# Fitting a minibinder to a Sphingomonas cell wall hydrolase

A protein surface made largely of loops poses an awkward chemical problem. Its exposed backbone is content to hydrogen-bond with water, and a binder must repay that loss wherever it buries polar atoms alongside greasy ones. Our target, a cell wall hydrolase from Sphingomonas (possibly just one domain of it), offers such loops next to helix and strand. The binder is a helical miniprotein of 71 residues.

Target sequence: MLAAVTAPLLAVDVNTLQNRDQDFSTAGQANGSPIAPQADSDTALQTPQTLEDMVAAHVAATTGDEQGDCLASSVYYESKGEPLNGQLAVAQTIMNRTTSGRFPETVCGVVKQPGQFSFLKGGSIPEPSHANNAWQRAVAIATIARQGLWKQIAPAALFFHARRVSPGWGKVKVASLGNHIFFR

Starting binder: MEKKIVKEYEKFIREFYKQGKSFKDLSKEELKKFVKKLAKKYGLTVKEVLEILMDNYNGSSLEKFEEVLEE

Structure prediction before any mutation:
Amino acid sequence: MLAAVTAPLLAVDVNTLQNRDQDFSTAGQANGSPIAPQADSDTALQTPQTLEDMVAAHVAATTGDEQGDCLASSVYYESKGEPLNGQLAVAQTIMNRTTSGRFPETVCGVVKQPGQFSFLKGGSIPEPSHANNAWQRAVAIATIARQGLWKQIAPAALFFHARRVSPGWGKVKVASLGNHIFFR
Amino acid sequence: MEKKIVKEYEKFIREFYKQGKSFKDLSKEELKKFVKKLAKKYGLTVKEVLEILMDNYNGSSLEKFEEVLEE
């Protein structure tokens, strides 16, 4: 029975947060669980955390590994002029592809898929300047996406295109962010 | 079949890369010639092949497909 295993979930968790029974019981429970720190509620009352703040905390010259740098490159070349939530949606879309069963299973495989992204030169990712601020923000976005530090901006998205393009896909639109529209 | 068309396209692009070229160097005329070849091979129209490709590829490559479709 695996469903029972997930019961303590929201554990990490969260979550939810909104089951009132937690209030009562902790009275005499020797578990001393400091449920009191309902991080979710207290987080909302403390310093707001924006995506901009999260990105600023993660800027760096590289992600530290090849797959992360492939992801950062795709964010940089496909979305560096977009708002940060649009950049994150691009990164998350690429991550979603790796687990979908429909695309290559590695980030570098997805990014280098022939004919998928126009920024490839001879099948290789051009090397950006690592001192470039837009690159360092793309590195932060890639780190955030890979570590799951922010919610899905475009839930389950597997595709995106520029707003001005009209492919007539019939896919389900899940978000419109900056100049991009995201689809599953 | 759509998977076969996508696979043929990937092979075409891979050969293009082996020539030392980038996707940006792929001309509208080269892409149209390839799409016509696939259309004939699979008994489809040029429009049908393009729609299959556009359904499987993302934003930055879609503009080139649309340029061919508009002719």

All structures and binding changes here are computed by a model that judges predicted interfaces; none is measured. Each mutant is compared with the parent sequence, the best design up to that point. Mutations are always in the binder.

## Tyrosine 57 to glycine, asparagine 58 to valine

Both lie in the loop between the binder's third and fourth helices. Tyr57 rests on the target's Gly115 and Gln116, while Asn58 hydrogen-bonds to Arg97, Gln116 and the Phe160 backbone. Predicted binding is essentially unchanged, and the parent stays. Gly57 hardly makes contact, but Val58 lies against the target's Arg97, Gln116, Phe117, Phe159 and Phe160. New nonpolar packing may offset what is lost.

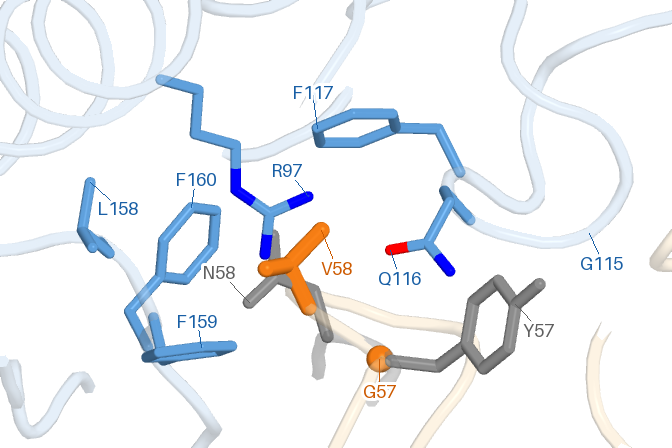
Asparagine 58 to valine and tyrosine 57 to glycine near the target's Arg97, Gln116 and Phe160, with old side chains gray, new ones orange and target residues blue. In every panel, a dashed line is a polar contact in that particular model; the discussion ignores those that don't recur across predictions.

## Arginine 14 to histidine, tyrosine 17 to phenylalanine

On the first helix, Arg14 touches the target's Pro114, and Tyr17 covers Gly122 and Gly123. The mutant is less likely to bind, by the model. It has no reliably predicted pose, so contacts cannot tell us whether the shorter side chain or the missing hydroxyl matters.

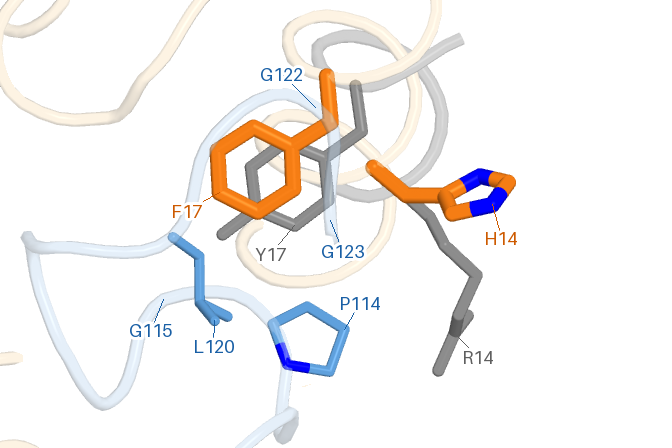
Tyrosine 17 to phenylalanine and arginine 14 to histidine, with the target's Pro114, Gly122 and Gly123.

## Lysine 21 to leucine, lysine 24 to arginine

In the loop after the first helix, Lys21 shares a backbone hydrogen bond with the target's Gly122, and Lys24 grazes Ser118. Computed binding holds level, so neither mutation is kept. Leu21 preserves the bond, which needs no particular side chain. Arg24 settles against the target's Ser118 and Phe119 without evident benefit.

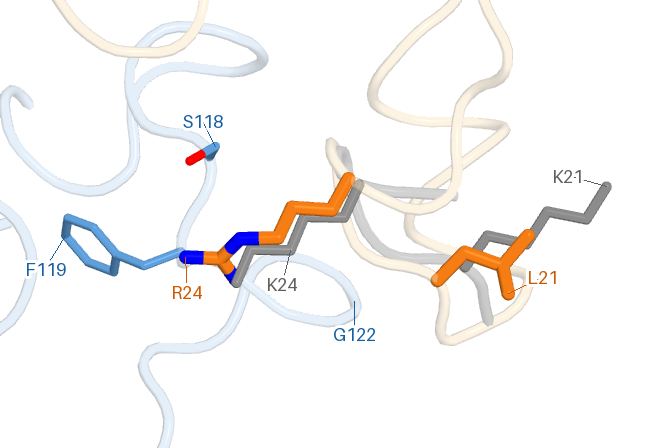
Lysine 21 to leucine and lysine 24 to arginine, with the target's Ser118, Phe119 and Gly122.

## Serine 60 to alanine, glutamate 63 to valine

On the fourth helix, Ser60 hydrogen-bonds to the target's Glu78 and Ser118, and Glu63 forms a salt bridge with Arg164. The prediction is a tie, leaving the parent in place. Ala60 simply touches Ser118, and Val63 only brushes the target's Val165. The lost polar bonds may have been worth little more than the bonds to water they replaced.

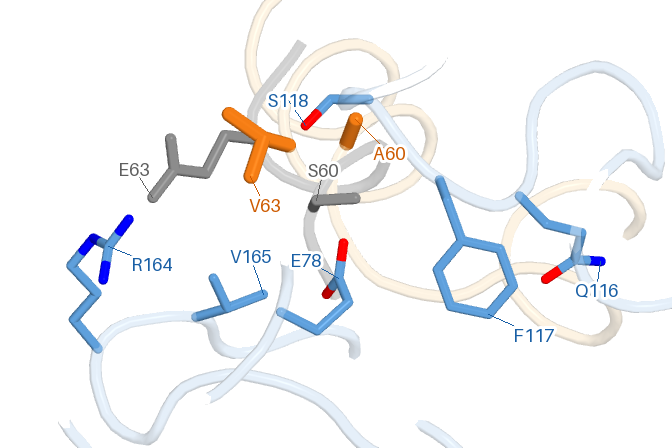
Serine 60 to alanine and glutamate 63 to valine, with the target's Glu78, Ser118 and Arg164.

## Asparagine 58 to methionine

Asn58 sits against the target's Phe160, hydrogen-bonding to its backbone and to Arg97 and Gln116. With methionine, computed binding goes up, and this mutant becomes the parent sequence. Met58 retains the backbone bond to Gln116 and fits among the target's Thr93, Arg97, Phe117, Phe159 and Phe160. A long, flexible, nonpolar side chain probably fills this aromatic pocket better than a short amide.

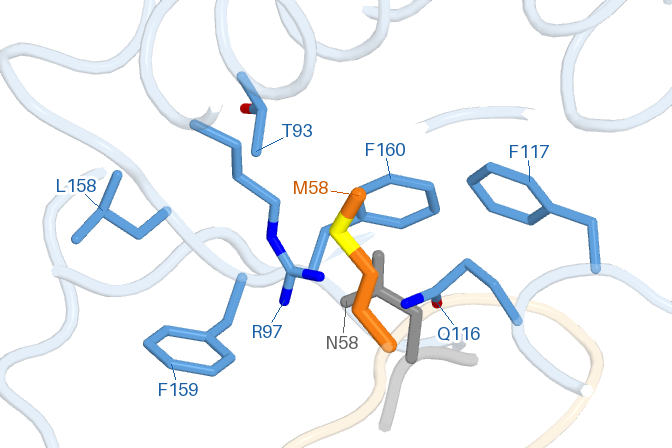
Asparagine 58 to methionine, with the target's Thr93, Arg97, Phe117, Phe159 and Phe160.

## Tyrosine 57 to phenylalanine, methionine 58 to aspartate

Tyr57 now hydrogen-bonds to the target's Pro114 backbone, and Met58 occupies the pocket. The mutant comes out behind in the prediction. Phe57 still packs but loses that bond. Asp58 gains a salt bridge with the target's Arg97 while giving up Thr93, Phe117 and Phe159. Burying a carboxylate may cost more than the bridge repays, though either mutation could contribute.

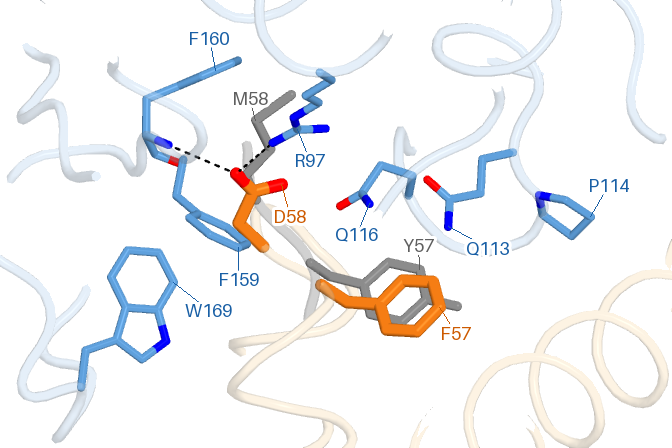
Methionine 58 to aspartate and tyrosine 57 to phenylalanine, with the target's Arg97, Pro114 and Phe160.

## Glutamate 63 to threonine

Glu63 pairs with the target's Arg164. Predicted binding is about the same with threonine, and glutamate stays. Thr63 scarcely reaches Arg164 or Val165. With the salt bridge now removed on its own, we can infer that it adds little, perhaps because water screens it.

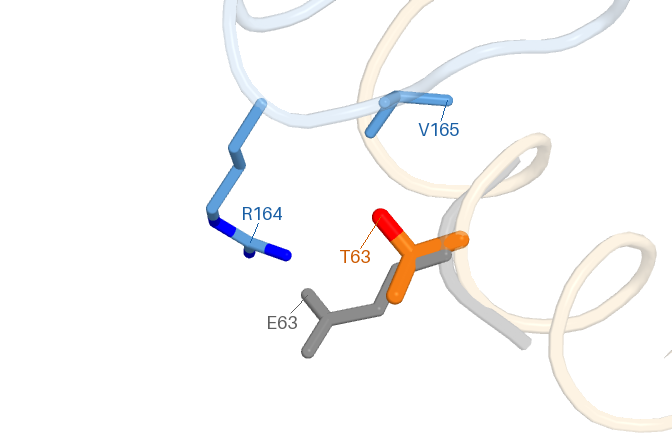
Glutamate 63 to threonine, with the target's Arg164 and Val165.

## Aspartate 55 to asparagine, glutamate 66 to glutamine

Asp55, on the third helix, holds the target's Lys171 by a salt bridge and a backbone hydrogen bond. Glu66, on the fourth, touches Val165 and bonds to the Ser166 backbone. The mutant is superior by the score, and both mutations pass into the parent sequence. Asn55 still hydrogen-bonds to Lys171, while Gln66 adds a bond to the target's Arg164 backbone. Amides are cheaper to desolvate than carboxylates and can donate to carbonyls, which may explain the pair's gain.

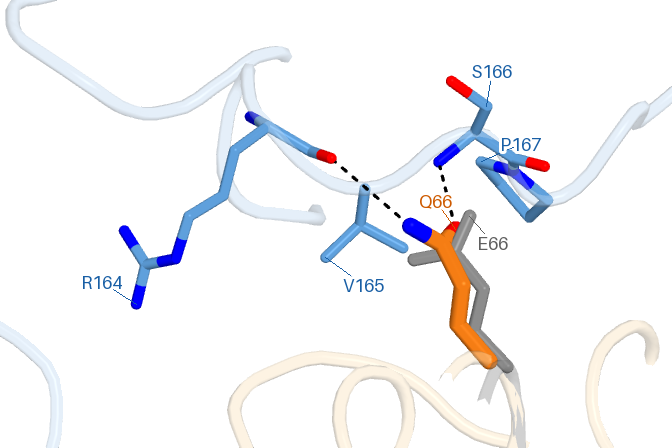
Glutamate 66 to glutamine, with the target's Arg164, Val165 and Ser166.

## Tyrosine 17 to glutamine, methionine 58 to proline

Tyr17 lies over the target's Pro114, Gly122 and Gly123 and bonds to the Gly115 backbone; Met58 fills the pocket. Computed binding goes down sharply. Gln17 keeps only Gly122 and Gly123. Pro58 shifts toward the target's Phe103 and Trp169, and the binder's Gly59 loses its backbone bond to Phe160. Proline's rigid ring probably distorts the loop, although the loss of tyrosine may share the blame.

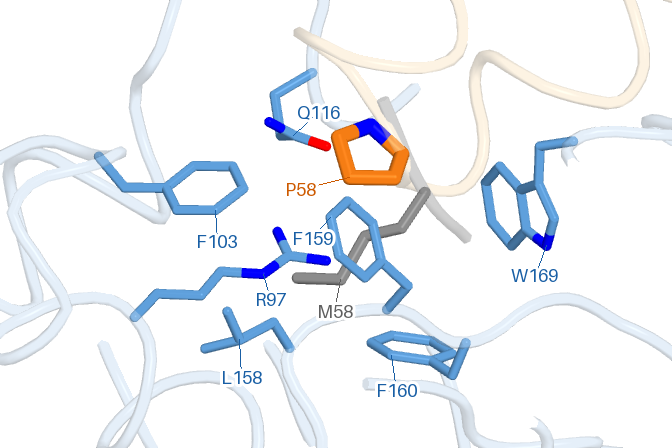
Methionine 58 to proline, with the target's Arg97, Phe103, Phe160 and Trp169.

## Methionine 58 to asparagine

Met58 reaches the target's Thr93 and Phe117 as well as Arg97, Phe159 and Phe160. With the starting residue restored, predicted binding is greatly reduced. Asn58 regains its bond to the Phe160 backbone but reaches neither Thr93 nor Phe117. Filling the pocket appears to matter more than that hydrogen bond.

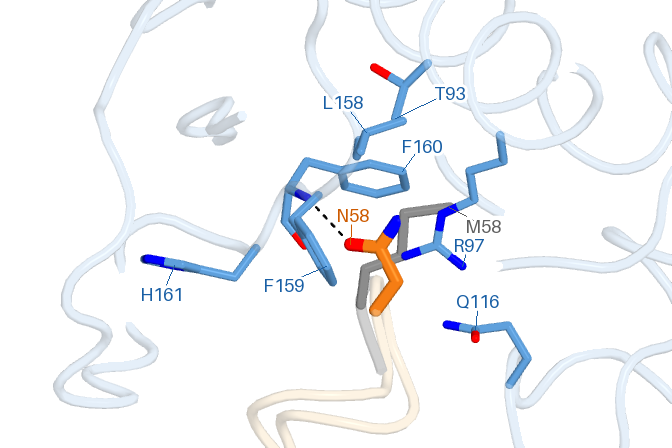
Methionine 58 to asparagine, with the target's Thr93, Arg97 and Phe160.

## Leucine 62 to arginine, glutamine 66 to glutamate

From the fourth helix, Leu62 contacts the target's His161 and Trp169, and Gln66 bonds to the backbone of Arg164 and Ser166. This mutant is inferior by the score. Arg62 touches the same rings, while Glu66 loses the bond to Arg164. A charge beside the rings may be costly, but we cannot separate that from undoing the amide.

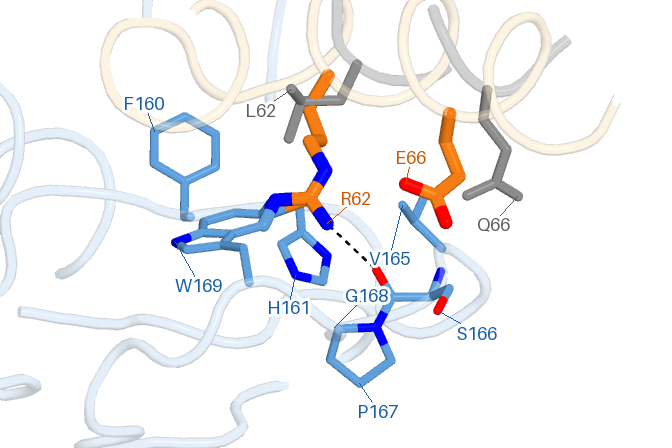
Leucine 62 to arginine and glutamine 66 to glutamate, with the target's His161, Ser166 and Trp169.

## Tyrosine 9 to arginine, glutamate 10 to leucine

On the first helix, Tyr9 covers the target's Gly115 and bonds to its backbone. Glu10 touches Pro114 and hydrogen-bonds to Gln113. Predicted binding is reduced. Arg9 keeps the bond without the packing, and Leu10 keeps the packing without the bond. A flat ring may suit the exposed glycine better, though either loss could be responsible.

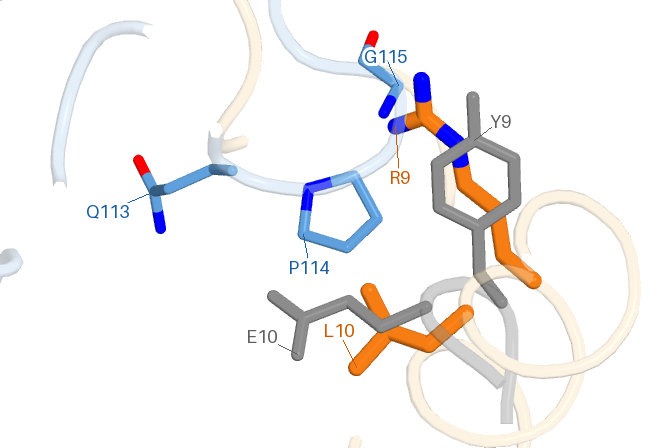
Glutamate 10 to leucine and tyrosine 9 to arginine, with the target's Gln113, Pro114 and Gly115.

## Phenylalanine 23 to leucine, tyrosine 57 to valine

These loop residues both touch the target's Gly115, with Phe23 also on Ser118 and Tyr57 on Gln116. The mutant is about as likely to bind, by the model, and is set aside. Leu23 keeps Ser118 and Val57 keeps Gln116, but both leave Gly115. Neither position seems to require a ring.

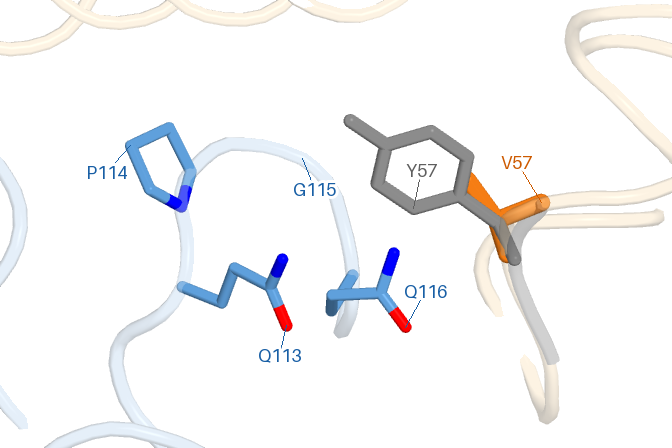
Tyrosine 57 to valine, with the target's Gly115 and Gln116.

## Phenylalanine 23 to serine, methionine 58 to serine

Phe23 leans on the target's Gly115 and Ser118, and Met58 extends to Thr93 and Phe117. Computed binding goes down. Ser23 makes only glancing contact, while Ser58 hydrogen-bonds to the target's Arg97 and Phe160 much as asparagine did. Lost nonpolar packing, at either position or both, is the likely cause.

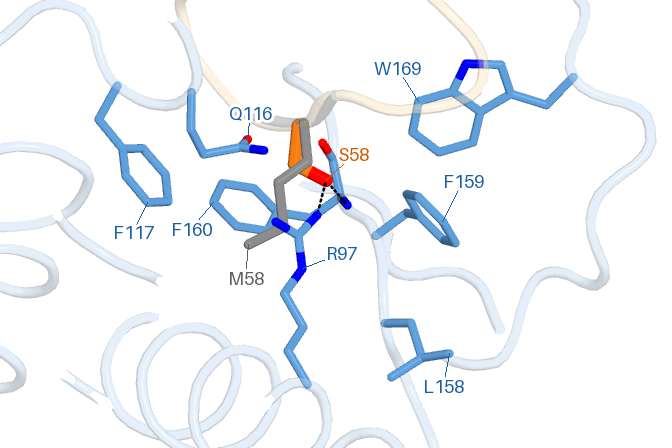
Methionine 58 to serine, with the target's Arg97, Phe117 and Phe160.

## Methionine 58 to tyrosine

Met58 nestles between the target's Thr93, Arg97 and the pocket's phenylalanines. The tyrosine mutant falls far behind in the prediction. Tyr58 touches most of the same residues but misses Thr93, so contacts alone hardly explain so large a drop. A broad, rigid ring with a hydroxyl may fit poorly where a slim chain can bend.

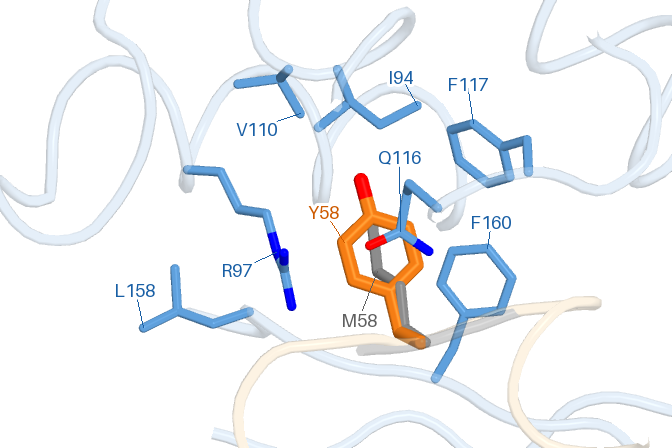
Methionine 58 to tyrosine, with the target's Ile94, Arg97, Phe117 and Phe160.

## Serine 60 to alanine, glutamine 66 to lysine

Ser60 bonds to the target's Glu78 and Ser118, and Gln66 to the backbone of Arg164 and Ser166. Predicted binding barely moves, and the parent is retained. Ala60 again just rests on Ser118. Lys66 keeps the Ser166 bond and touches the target's Pro167. Like glutamine, lysine can donate to a carbonyl, which may be what this position needs.

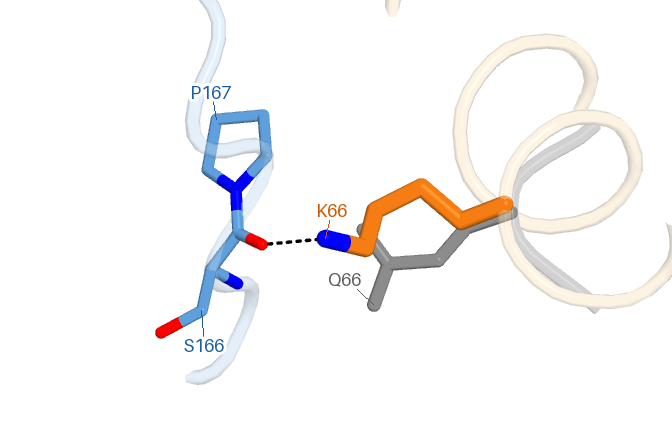
Glutamine 66 to lysine near the target's Ser166 and Pro167, with the old binder laid onto the new pose.

## Serine 22 to glycine, glutamate 51 to glutamine

Ser22, in a loop, touches the target's Lys121, while Glu51 on the third helix has no lasting contact. Predicted binding is improved, and both mutations are carried forward. Gly22 only skims the target, but Gln51 hydrogen-bonds to the target's Pro167 backbone. The amide can donate where a carboxylate cannot, and glycine may relax the loop; the credit belongs to the pair.

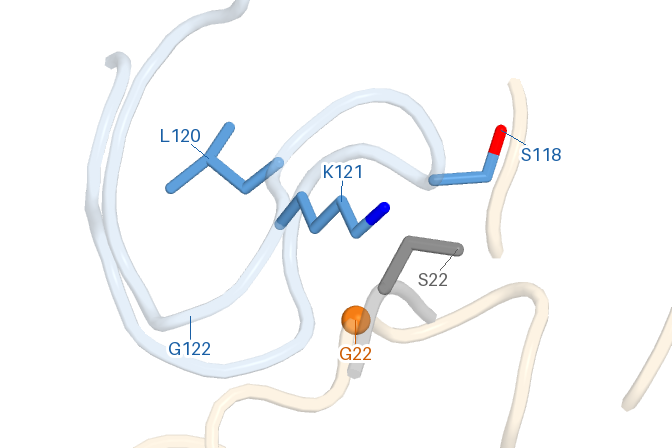
Serine 22 to glycine, with the target's Leu120, Lys121 and Gly122.

## Phenylalanine 23 to isoleucine, glutamine 51 to methionine

Phe23 contacts the target's Gly115 and Ser118, and Gln51 bonds to Pro167. The mutant comes out level in the prediction, so the parent stands. Ile23 keeps both contacts, while Met51 trades the hydrogen bond for packing on the target's Gly168. That bond therefore looks replaceable, and shedding the charge at 51 may have mattered more.

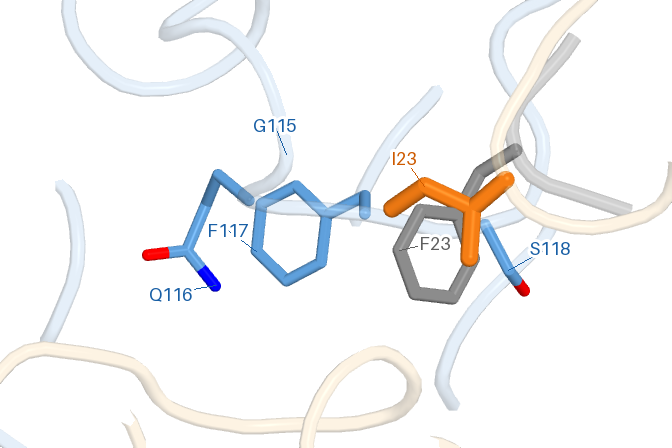
Phenylalanine 23 to isoleucine, with the target's Gly115 and Ser118.

## The resulting design

The best design combines serine 22 to glycine, glutamate 51 to glutamine, aspartate 55 to asparagine, asparagine 58 to methionine and glutamate 66 to glutamine. Its computed binding is far above that of the starting binder, and its interface is predicted with confidence.

Final binder: MEKKIVKEYEKFIREFYKQGKGFKDLSKEELKKFVKKLAKKYGLTVKEVLQILMNNYMGSSLEKFQEVLEE

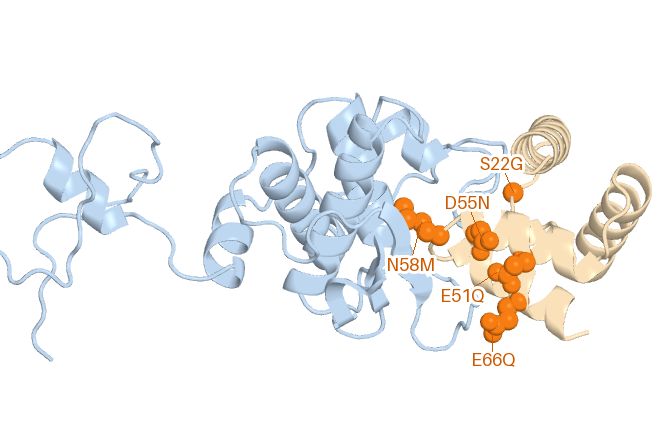
The final complex, with the target pale blue, the binder pale orange and side chains that differ from the start as orange spheres.

## What this target wants

Above all, the predictions favor a slim, flexible, nonpolar side chain at binder position 58, filling the target's pocket of Thr93, Arg97, Phe117, Phe159 and Phe160. Methionine does best. Asparagine and tyrosine fall well short, and mutants carrying aspartate, serine or proline also lose ground. Next door, the binder's Gly59 pairs with the Phe160 backbone.

They also favor keeping the first helix's Tyr9, Glu10, Arg14 and Tyr17 along the target's loop from Gln113 to Gly123, and Leu62 against His161 and Trp169, though these were only changed in pairs. Facing the target's loop from Arg164 to Lys171, the favored designs avoid carboxylates at binder positions 51, 55 and 66 and carry amides there, with methionine tolerated at 51 and lysine at 66.

Binder position 23 accepts several hydrophobic side chains, and 21, 24, 57, 60 and 63 appear forgiving. The predictions give little reason to chase salt bridges here, least of all at the expense of filling the pocket.